User: The target is a nucleotidyltransferase from unclassified Acidobacteriota, possibly just one domain, and the binder is a 73-residue minibinder.

Target sequence: MTTLPEEVLAALQFHIARASLGPSSMRGAGSTGVVGAGRTFLGDLDLGRFSTSNERRFQMELDRATDGLLRAFPRGARHWGLARKGLNIFLRECLYTVYVRDAHNLAVAEELFEIPLDSLTGQALYEASKRSLPRWRTVRGLERSVSDAFQRVAAQVASERGVARVHLDAVWWGKRTSGRD

Starting design: KKVEFLEWAELFEMFPDDEPVSGQSFELIVLYFFENDKSKDGSLTEEEFRNLIKSVPKEHRRILRRVFKEAFK

Co-folded model of the target and the binder:
């Protein structure tokens, strides 16, 4: 597949950041600066760091990027759940954007990408877990340990269906979740 | 008189987020940009940009007309 010039790839990544993180997806953050700060951070994110099939390394890079995004947010808007949701939506869009995916070799990590959590995917996972998970509450209040539990159930459900967990909402509803809490 | 790719791409960021173009759709539009760049210099003439607008799916033509107007004002 033909690669695009680096300036073109940068423009694509910046646009993906804008498309992935907006007022709808950041609802409840409590600050008007969160969208702009998040878009800048994601537009500059080093996507090559996610090019790994090693689960531990990928998780470390996710956590590092989540913390970086949090620090980019205004102080009143630093909610881990919103940062993780924005990051996961953005990374999934990069995976779905053929030239960006290929330029950064993101396909090797496809099984490791998280499903973006919101009220729809969270409720579906709660039901699929036969209520072994906590009830879904809000993205704003989501903590890492709870998110990890939901992601483990997502991996189990996805494995039974023969897909990567990042695609579960497409399988369930035929569209990607965004802008929901 | 031409619009360079980076200028063109930045113009998409001038408009409000009432109907954002998805990453996949923007990637497609970028491919059409280069398909219509006959001189392969990373720029579009006014005529080449009009051809770009006709090349994309109907739902993207409104934003491209806005970009066109701004690029060639």
């Amino acid at each position: 597949m033909t690669t695009l010039p680096e300036e073109v790839l940068a423009a694509l990544q910046f646009h993906i950041a804008r498309a992935s993180l907006g007022p709808s997806s950041m609802r409840g953050a409590g600050s008007t600066g969160v969208v702009g700060a998040g878009r800048t951070f994601l537009g500059d994110l080093d996507l090559g760091r996610f090019s790994t099939s090693n689960e531990r390394r990928f998780q470390m890079e996710l956590d590092r990027a989540t913390d970086g995004l949090l620090r980019a947010f205004p102080r009143g808007a630093r909610h881990w759940g919103l940062a993780r949701k924005g990051l996961n939506i953005f990374l999934r869009e990069c995976l779905y954007t053929v030239y960006v995916r290929d330029a950064h070799n993101l396909a090797v990590a496809e099984e490791l990408f998280e499903i973006p959590l919101d009220s729809l995917t969270g409720q579906a996972l709660y039901e699929a877990s036969k209520r072994s998970l906590p009830r879904w509450r809000t993205v704003r209040g989501l903590e890492r340990s709870v998110s990890d539990a939901f992601q483990r159930v997502a991996a189990q459900v996805a494995s039974e269906r023969g897909v990567a967990r990042v695609h579960l909402d497409a399988v369930w509803w035929g569209k990607r979740t965004s802008g929901r809490d | 008189k031409k619009v360079e790719f980076l200028e063109w791409a930045e113009l998409f960021e001038m408009f409000p987020d009432d109907e954002p173009v998805s990453g996949q759709s923007f990637e497609l539009i970028v491919l059409y940009f280069f398909e219509n760049d006959k001189s392969k210099d990373g720029s579009l003439t006014e005529e080449e940009f009009r051809n770009l607008i006709k090349s994309v799916p109907k739902e993207h033509r409104r934003i491209l007309r806005r970009v066109f107007k701004e690029a060639f004002k």

How does the design sit?

Expert: Every structure and effect on binding here is a computed estimate, not a measurement. The binder uses its first two helices and the loop between them. In helix 1, F5 and L6 lie against target E7, V8 and A11, while E13 and D17 form salt bridges with target R18. In helix 2, F26, V30, L31 and F34 cover a patch formed by target V8, L12, H15 and Y99. Binder Q24 and E27 hydrogen-bond to the target backbone at Y96, V98 and Y99.

User: What does the binder mutation L52F do?

Expert: L52, in helix 3, has no lasting contact with the target. With phenylalanine there, the modelled interaction gets much stronger, and this variant becomes the working design. F52 makes no steady contact either, so any benefit is probably indirect, perhaps through the binder's own packing.

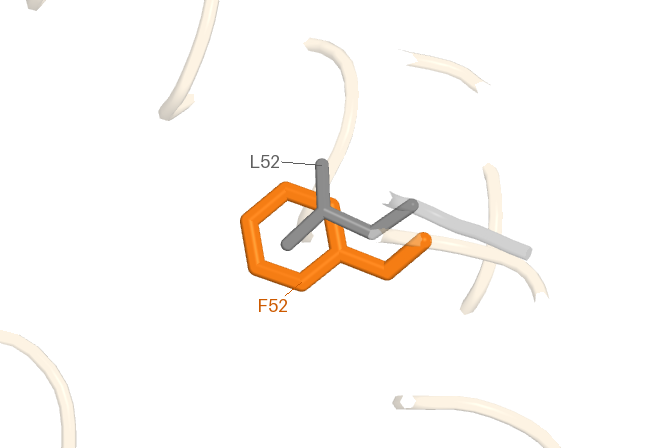
L52F with no target residue close enough to draw; close-ups show the old side chain in gray, the new in orange and target residues in blue. Only one of the repeated predictions is pictured each time, with dashes for its possible hydrogen bonds; a bond that most other predictions lack is treated as absent in the text.

User: How about F26S, in helix 2?

Expert: F26 rests against target L12 and H15. The predicted effect is strongly negative, and the variant has no reliable placement on the target. A small, polar serine presumably cannot replace the broad nonpolar surface of the ring.

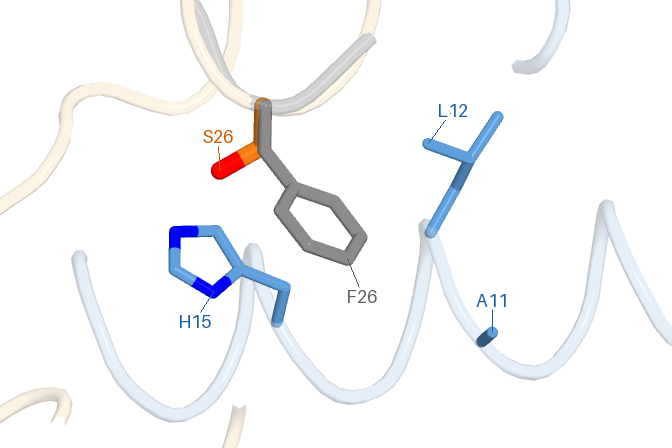
F26S laid onto the earlier pose, with target A11, L12 and H15.

User: Binder E13 touches target F14, hydrogen-bonds to H15 and pairs with R18. What happens with E13L?

Expert: The modelled interaction gets much weaker. The binder shifts, leaving L13 against target L12 and H15, with a backbone hydrogen bond to H15. Binder F5 trades target V8 and A11 for L4. Losing the charge that pairs with R18 probably lets helix 1 slip.

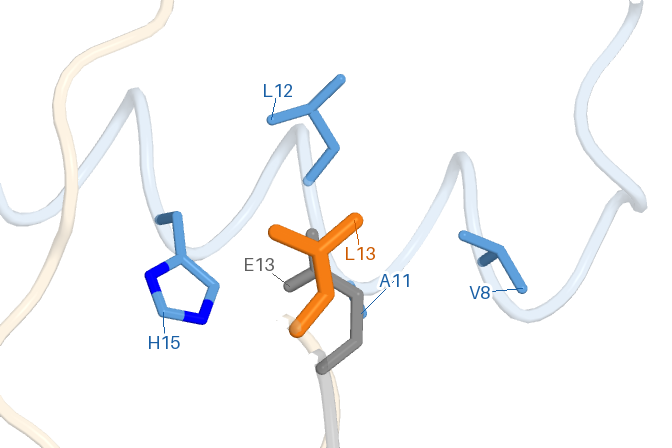
E13L with the old binder laid onto the new pose, and target V8, A11, L12 and H15.

User: And L6F, in helix 1?

Expert: L6 leans on target E7. This mutation is predicted to be deleterious. F6 still meets E7, so the contacts do not explain the loss.

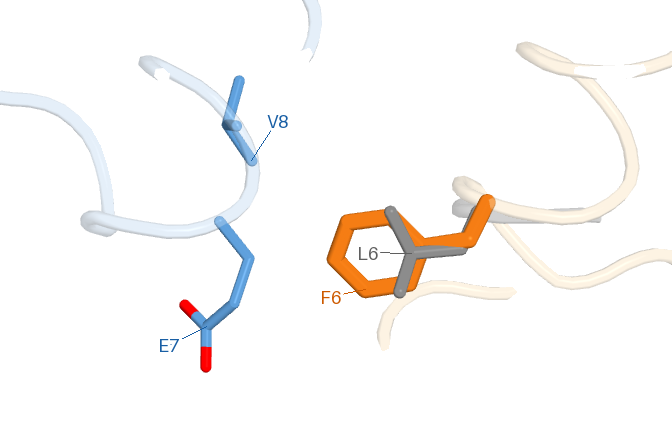
L6F beside target E7 and V8.

User: What about V21I+L31F?

Expert: V21, in the loop, touches target H15 and bonds to it through the backbone, while L31 lies against target Y99. Together the mutations are predicted to be neutral, so neither is kept. I21 retains only the backbone bond, which needs no particular side chain, and F31 just grazes Y99.

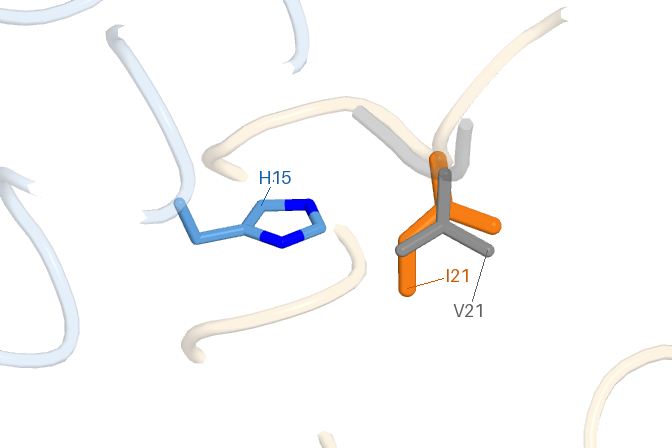
V21I beside target H15.

User: Binder A9, in helix 1, only brushes target A11. What does A9F do?

Expert: The modelled interaction stays about the same, and alanine remains. F9 settles against target A11 and F14, so there seems to be room for a ring, but little reward for it.

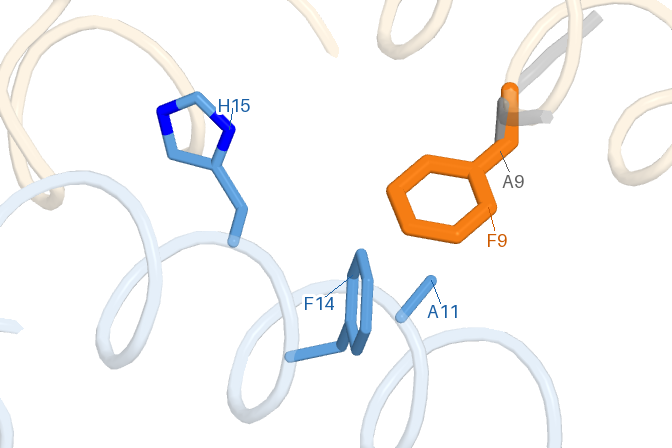
A9F beside target A11, F14 and H15.

User: How does E13Y fare, replacing the glutamate that meets target F14, H15 and R18?

Expert: It is predicted to be highly deleterious, with no dependable binding pose. Tyrosine can form hydrogen bonds but, like leucine, is uncharged. Both results suggest that this spot needs the carboxylate facing target H15 and R18.

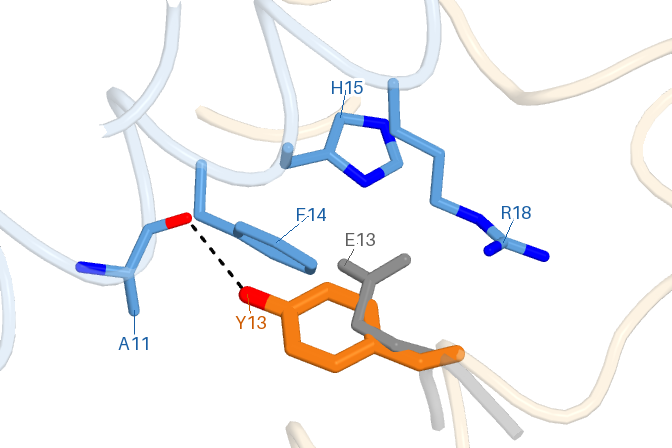
E13Y beside target A11, F14, H15 and R18.

User: What about E27S, in helix 2?

Expert: E27 lies along target T97, V98 and Y99, hydrogen-bonding to the backbone of the last two. Serine makes the modelled interaction far weaker. S27 touches target L12 and Y99 but forms neither bond, and binder V30 loses target L12. Serine is probably too short to reach the backbone NH groups that a glutamate can cap.

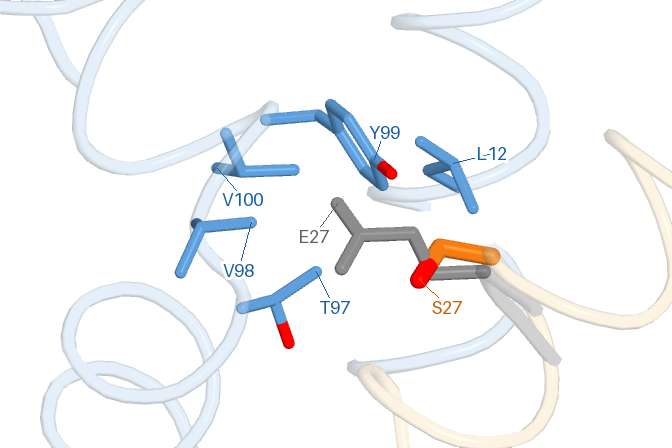
E27S beside target L12, T97, V98, Y99 and V100.

User: Binder S25, also in helix 2, has no persistent target contact. What does S25D do?

Expert: The predicted effect is negligible. D25 finds no steady partner either, which may be why the added charge matters so little.

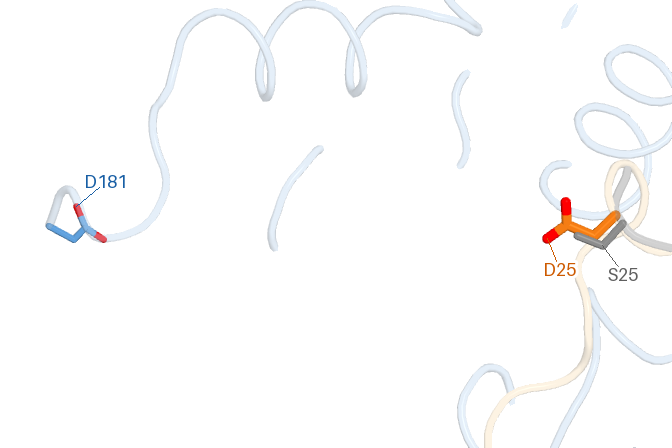
S25D beside target D181.

User: And S25A, at the same unengaged serine?

Expert: This is also predicted to be neutral, so serine stays. A25 makes no regular contact, and the hydroxyl appears dispensable in this design.

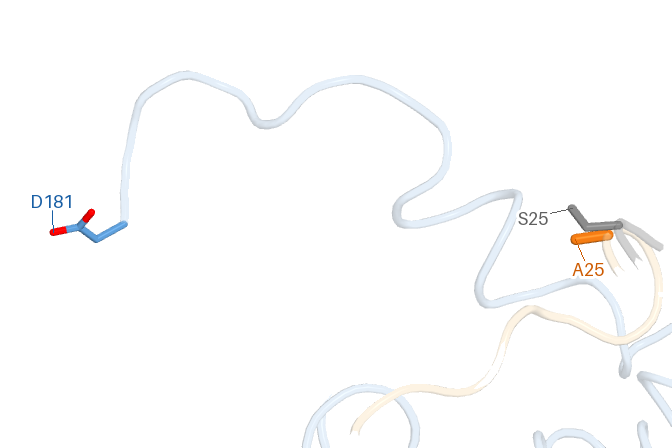
S25A beside target D181.

User: What happens with G23N?

Expert: G23, early in helix 2, lightly touches target H15, I16, E93 and T97. The modelled interaction gets much weaker. N23 meets target I16 and hydrogen-bonds to E93, but binder P20 loses target A19 and binder V30 loses target L12. Asparagine may be too large for this close approach, gaining a bond at its neighbours' expense.

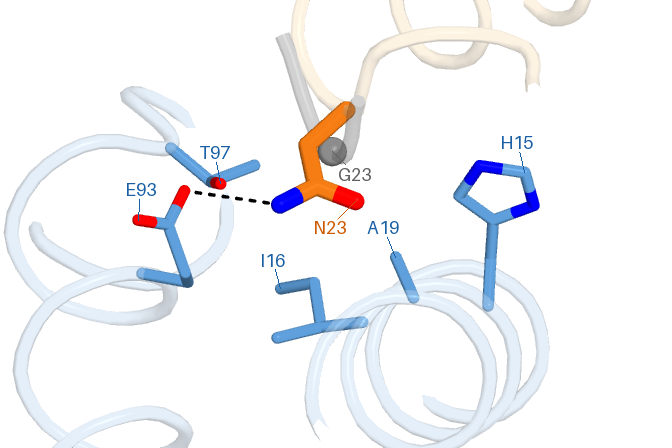
G23N beside target H15, I16, A19, E93 and T97.

User: Binder P16, in helix 1, just grazes target R18. How does P16D do?

Expert: The predicted effect is positive, and P16D joins L52F in the working design. A backbone hydrogen bond to target R18 now comes from D16 instead of binder F15. Replacing the rigid proline may let the backbone adjust, and a negative charge plausibly suits the nearby arginine, although no salt bridge appears in this variant.

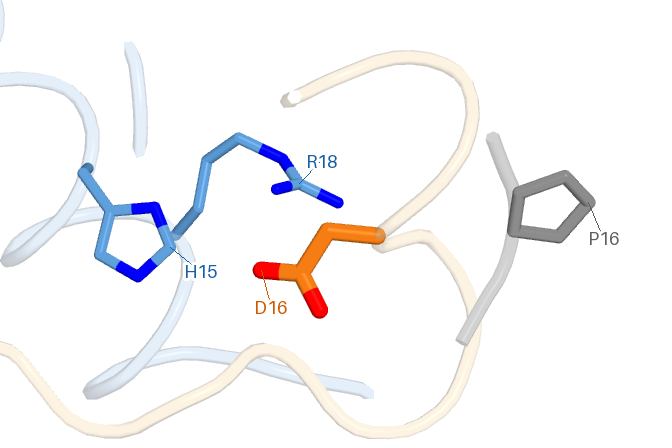
P16D with the old binder laid onto the new pose, and target H15 and R18.

User: What about F5V+E27A?

Expert: F5 covers target V8 and A11, and E27 binds the target backbone at V98 and Y99. The pair is predicted to be strongly deleterious. V5 keeps only target V8, while A27 touches target L12 and Y99 without the hydrogen bonds. Binder Q24 picks up bonds to target T97 and V98, apparently not enough to compensate. Given E27S, losing the glutamate could account for the drop, but the share due to F5V is unknown.

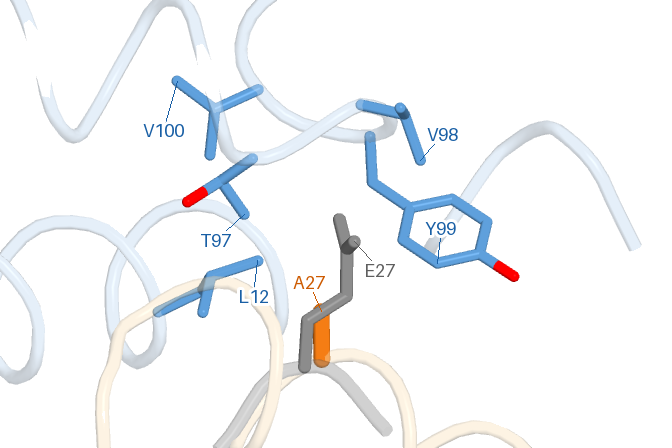
E27A beside target L12, T97, V98, Y99 and V100.

User: And E19F+G23A?

Expert: E19, in the loop, has no stable target contact, and G23 skims target H15, I16, A19, E93 and T97. The modelled interaction gets stronger, so both mutations enter the working design. A23 nestles against target I16, while F19 has no steady partner. Binder D16 swaps its backbone bond for salt bridges with target R18 and R180, and binder D17 pairs with R18. A methyl group may fit where asparagine does not, and the loop may settle differently, but neither mutation can be credited alone.

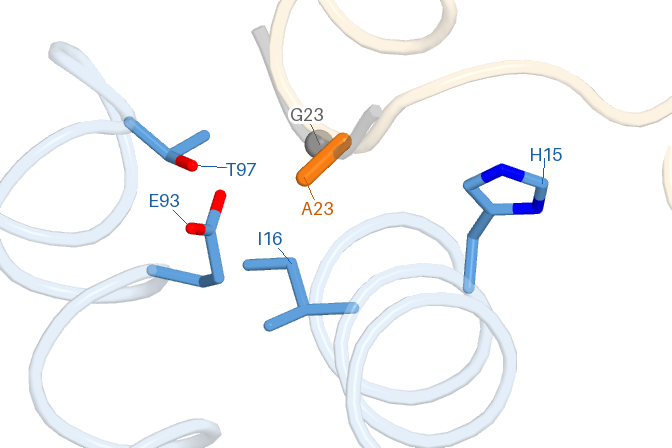
G23A beside target H15, I16, E93 and T97.

User: What does L6R do to the leucine lying against target E7?

Expert: Its predicted effect is essentially nil, and leucine stays. R6 forms a salt bridge with target E7, which binder F5 now also touches. The cost of taking those charges out of water may cancel the attraction.

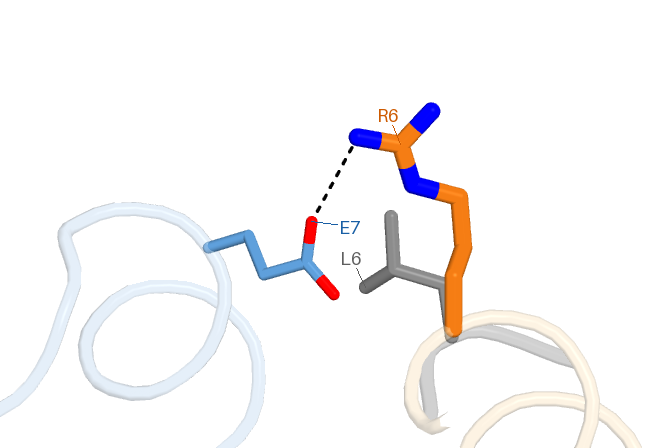
L6R beside target E7.

User: How about A23D, where the alanine sits against target I16?

Expert: The predicted effect is sharply negative, and no trustworthy pose emerges. Like asparagine, aspartate is probably too big here, and it would also put a negative charge near target I16 and the acidic E93.

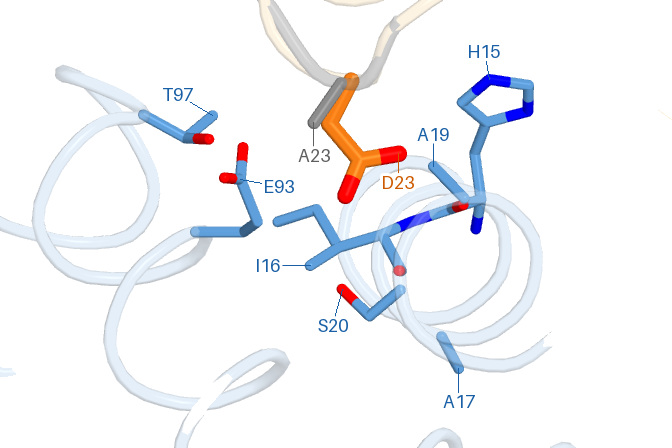
A23D laid onto the earlier pose, with target H15, I16, A19, E93 and T97.

User: What happens with V21Y?

Expert: V21 now makes backbone hydrogen bonds to target H15 and R180. With tyrosine, the modelled interaction gets weaker. Y21 keeps the H15 bond but only leans against R180. Binder D17 loses its salt bridge to target R18, and binder S22 its backbone bond to target D181. The large ring probably rearranges the loop, whereas the more modest isoleucine appears tolerated in V21I+L31F.

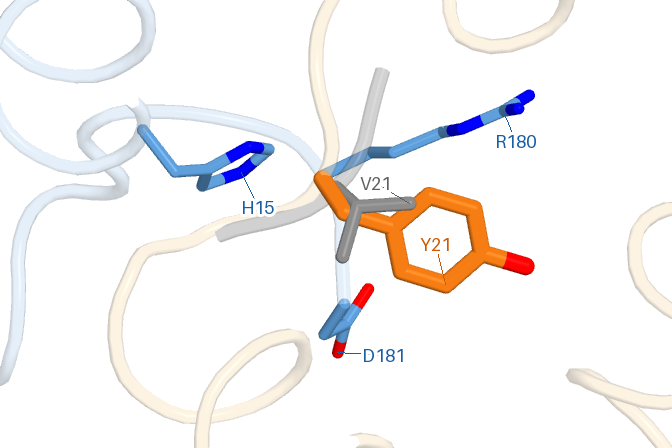
V21Y beside target H15, R180 and D181.

User: Which design comes out best overall?

Expert: The one carrying P16D+E19F+G23A+L52F. Its interface is confidently modelled, and its predicted interaction is much stronger than the starting design's.

Final design: KKVEFLEWAELFEMFDDDFPVSAQSFELIVLYFFENDKSKDGSLTEEEFRNFIKSVPKEHRRILRRVFKEAFK

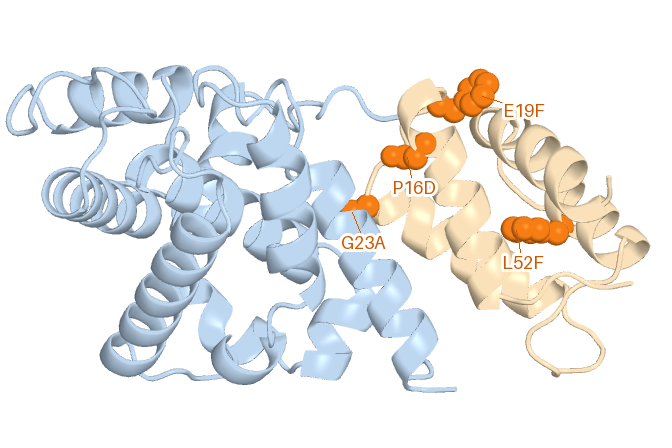
The final complex, with the target pale blue, the binder pale orange and the side chains that differ from the start as orange spheres.

User: So what does this target want from a binder?

Expert: The predictions favor a large nonpolar side chain at binder position 26, covering target L12 and H15, flanked by two glutamates: E13 facing target H15 and R18, and E27 reaching the target backbone at V98 and Y99. Binder F5, V30, L31 and F34 extend the nonpolar surface, though none is tested alone.

They also favor aspartate at binder position 16, which joins D17 near target R18, and a very small residue at 23, against target I16. Phenylalanine is favored at 52, away from the interface, and at 19 only as tested with A23. Binder positions 9 and 25 look tolerant, although the S25 variants precede the final design's hydrogen bond from S25 to target D181.

On these predictions, avoid removing either glutamate, shrinking F26, placing asparagine or aspartate at 23, or adding an aromatic ring at 6 or 21. A new contact is not reliably a gain, especially when it disturbs those around it.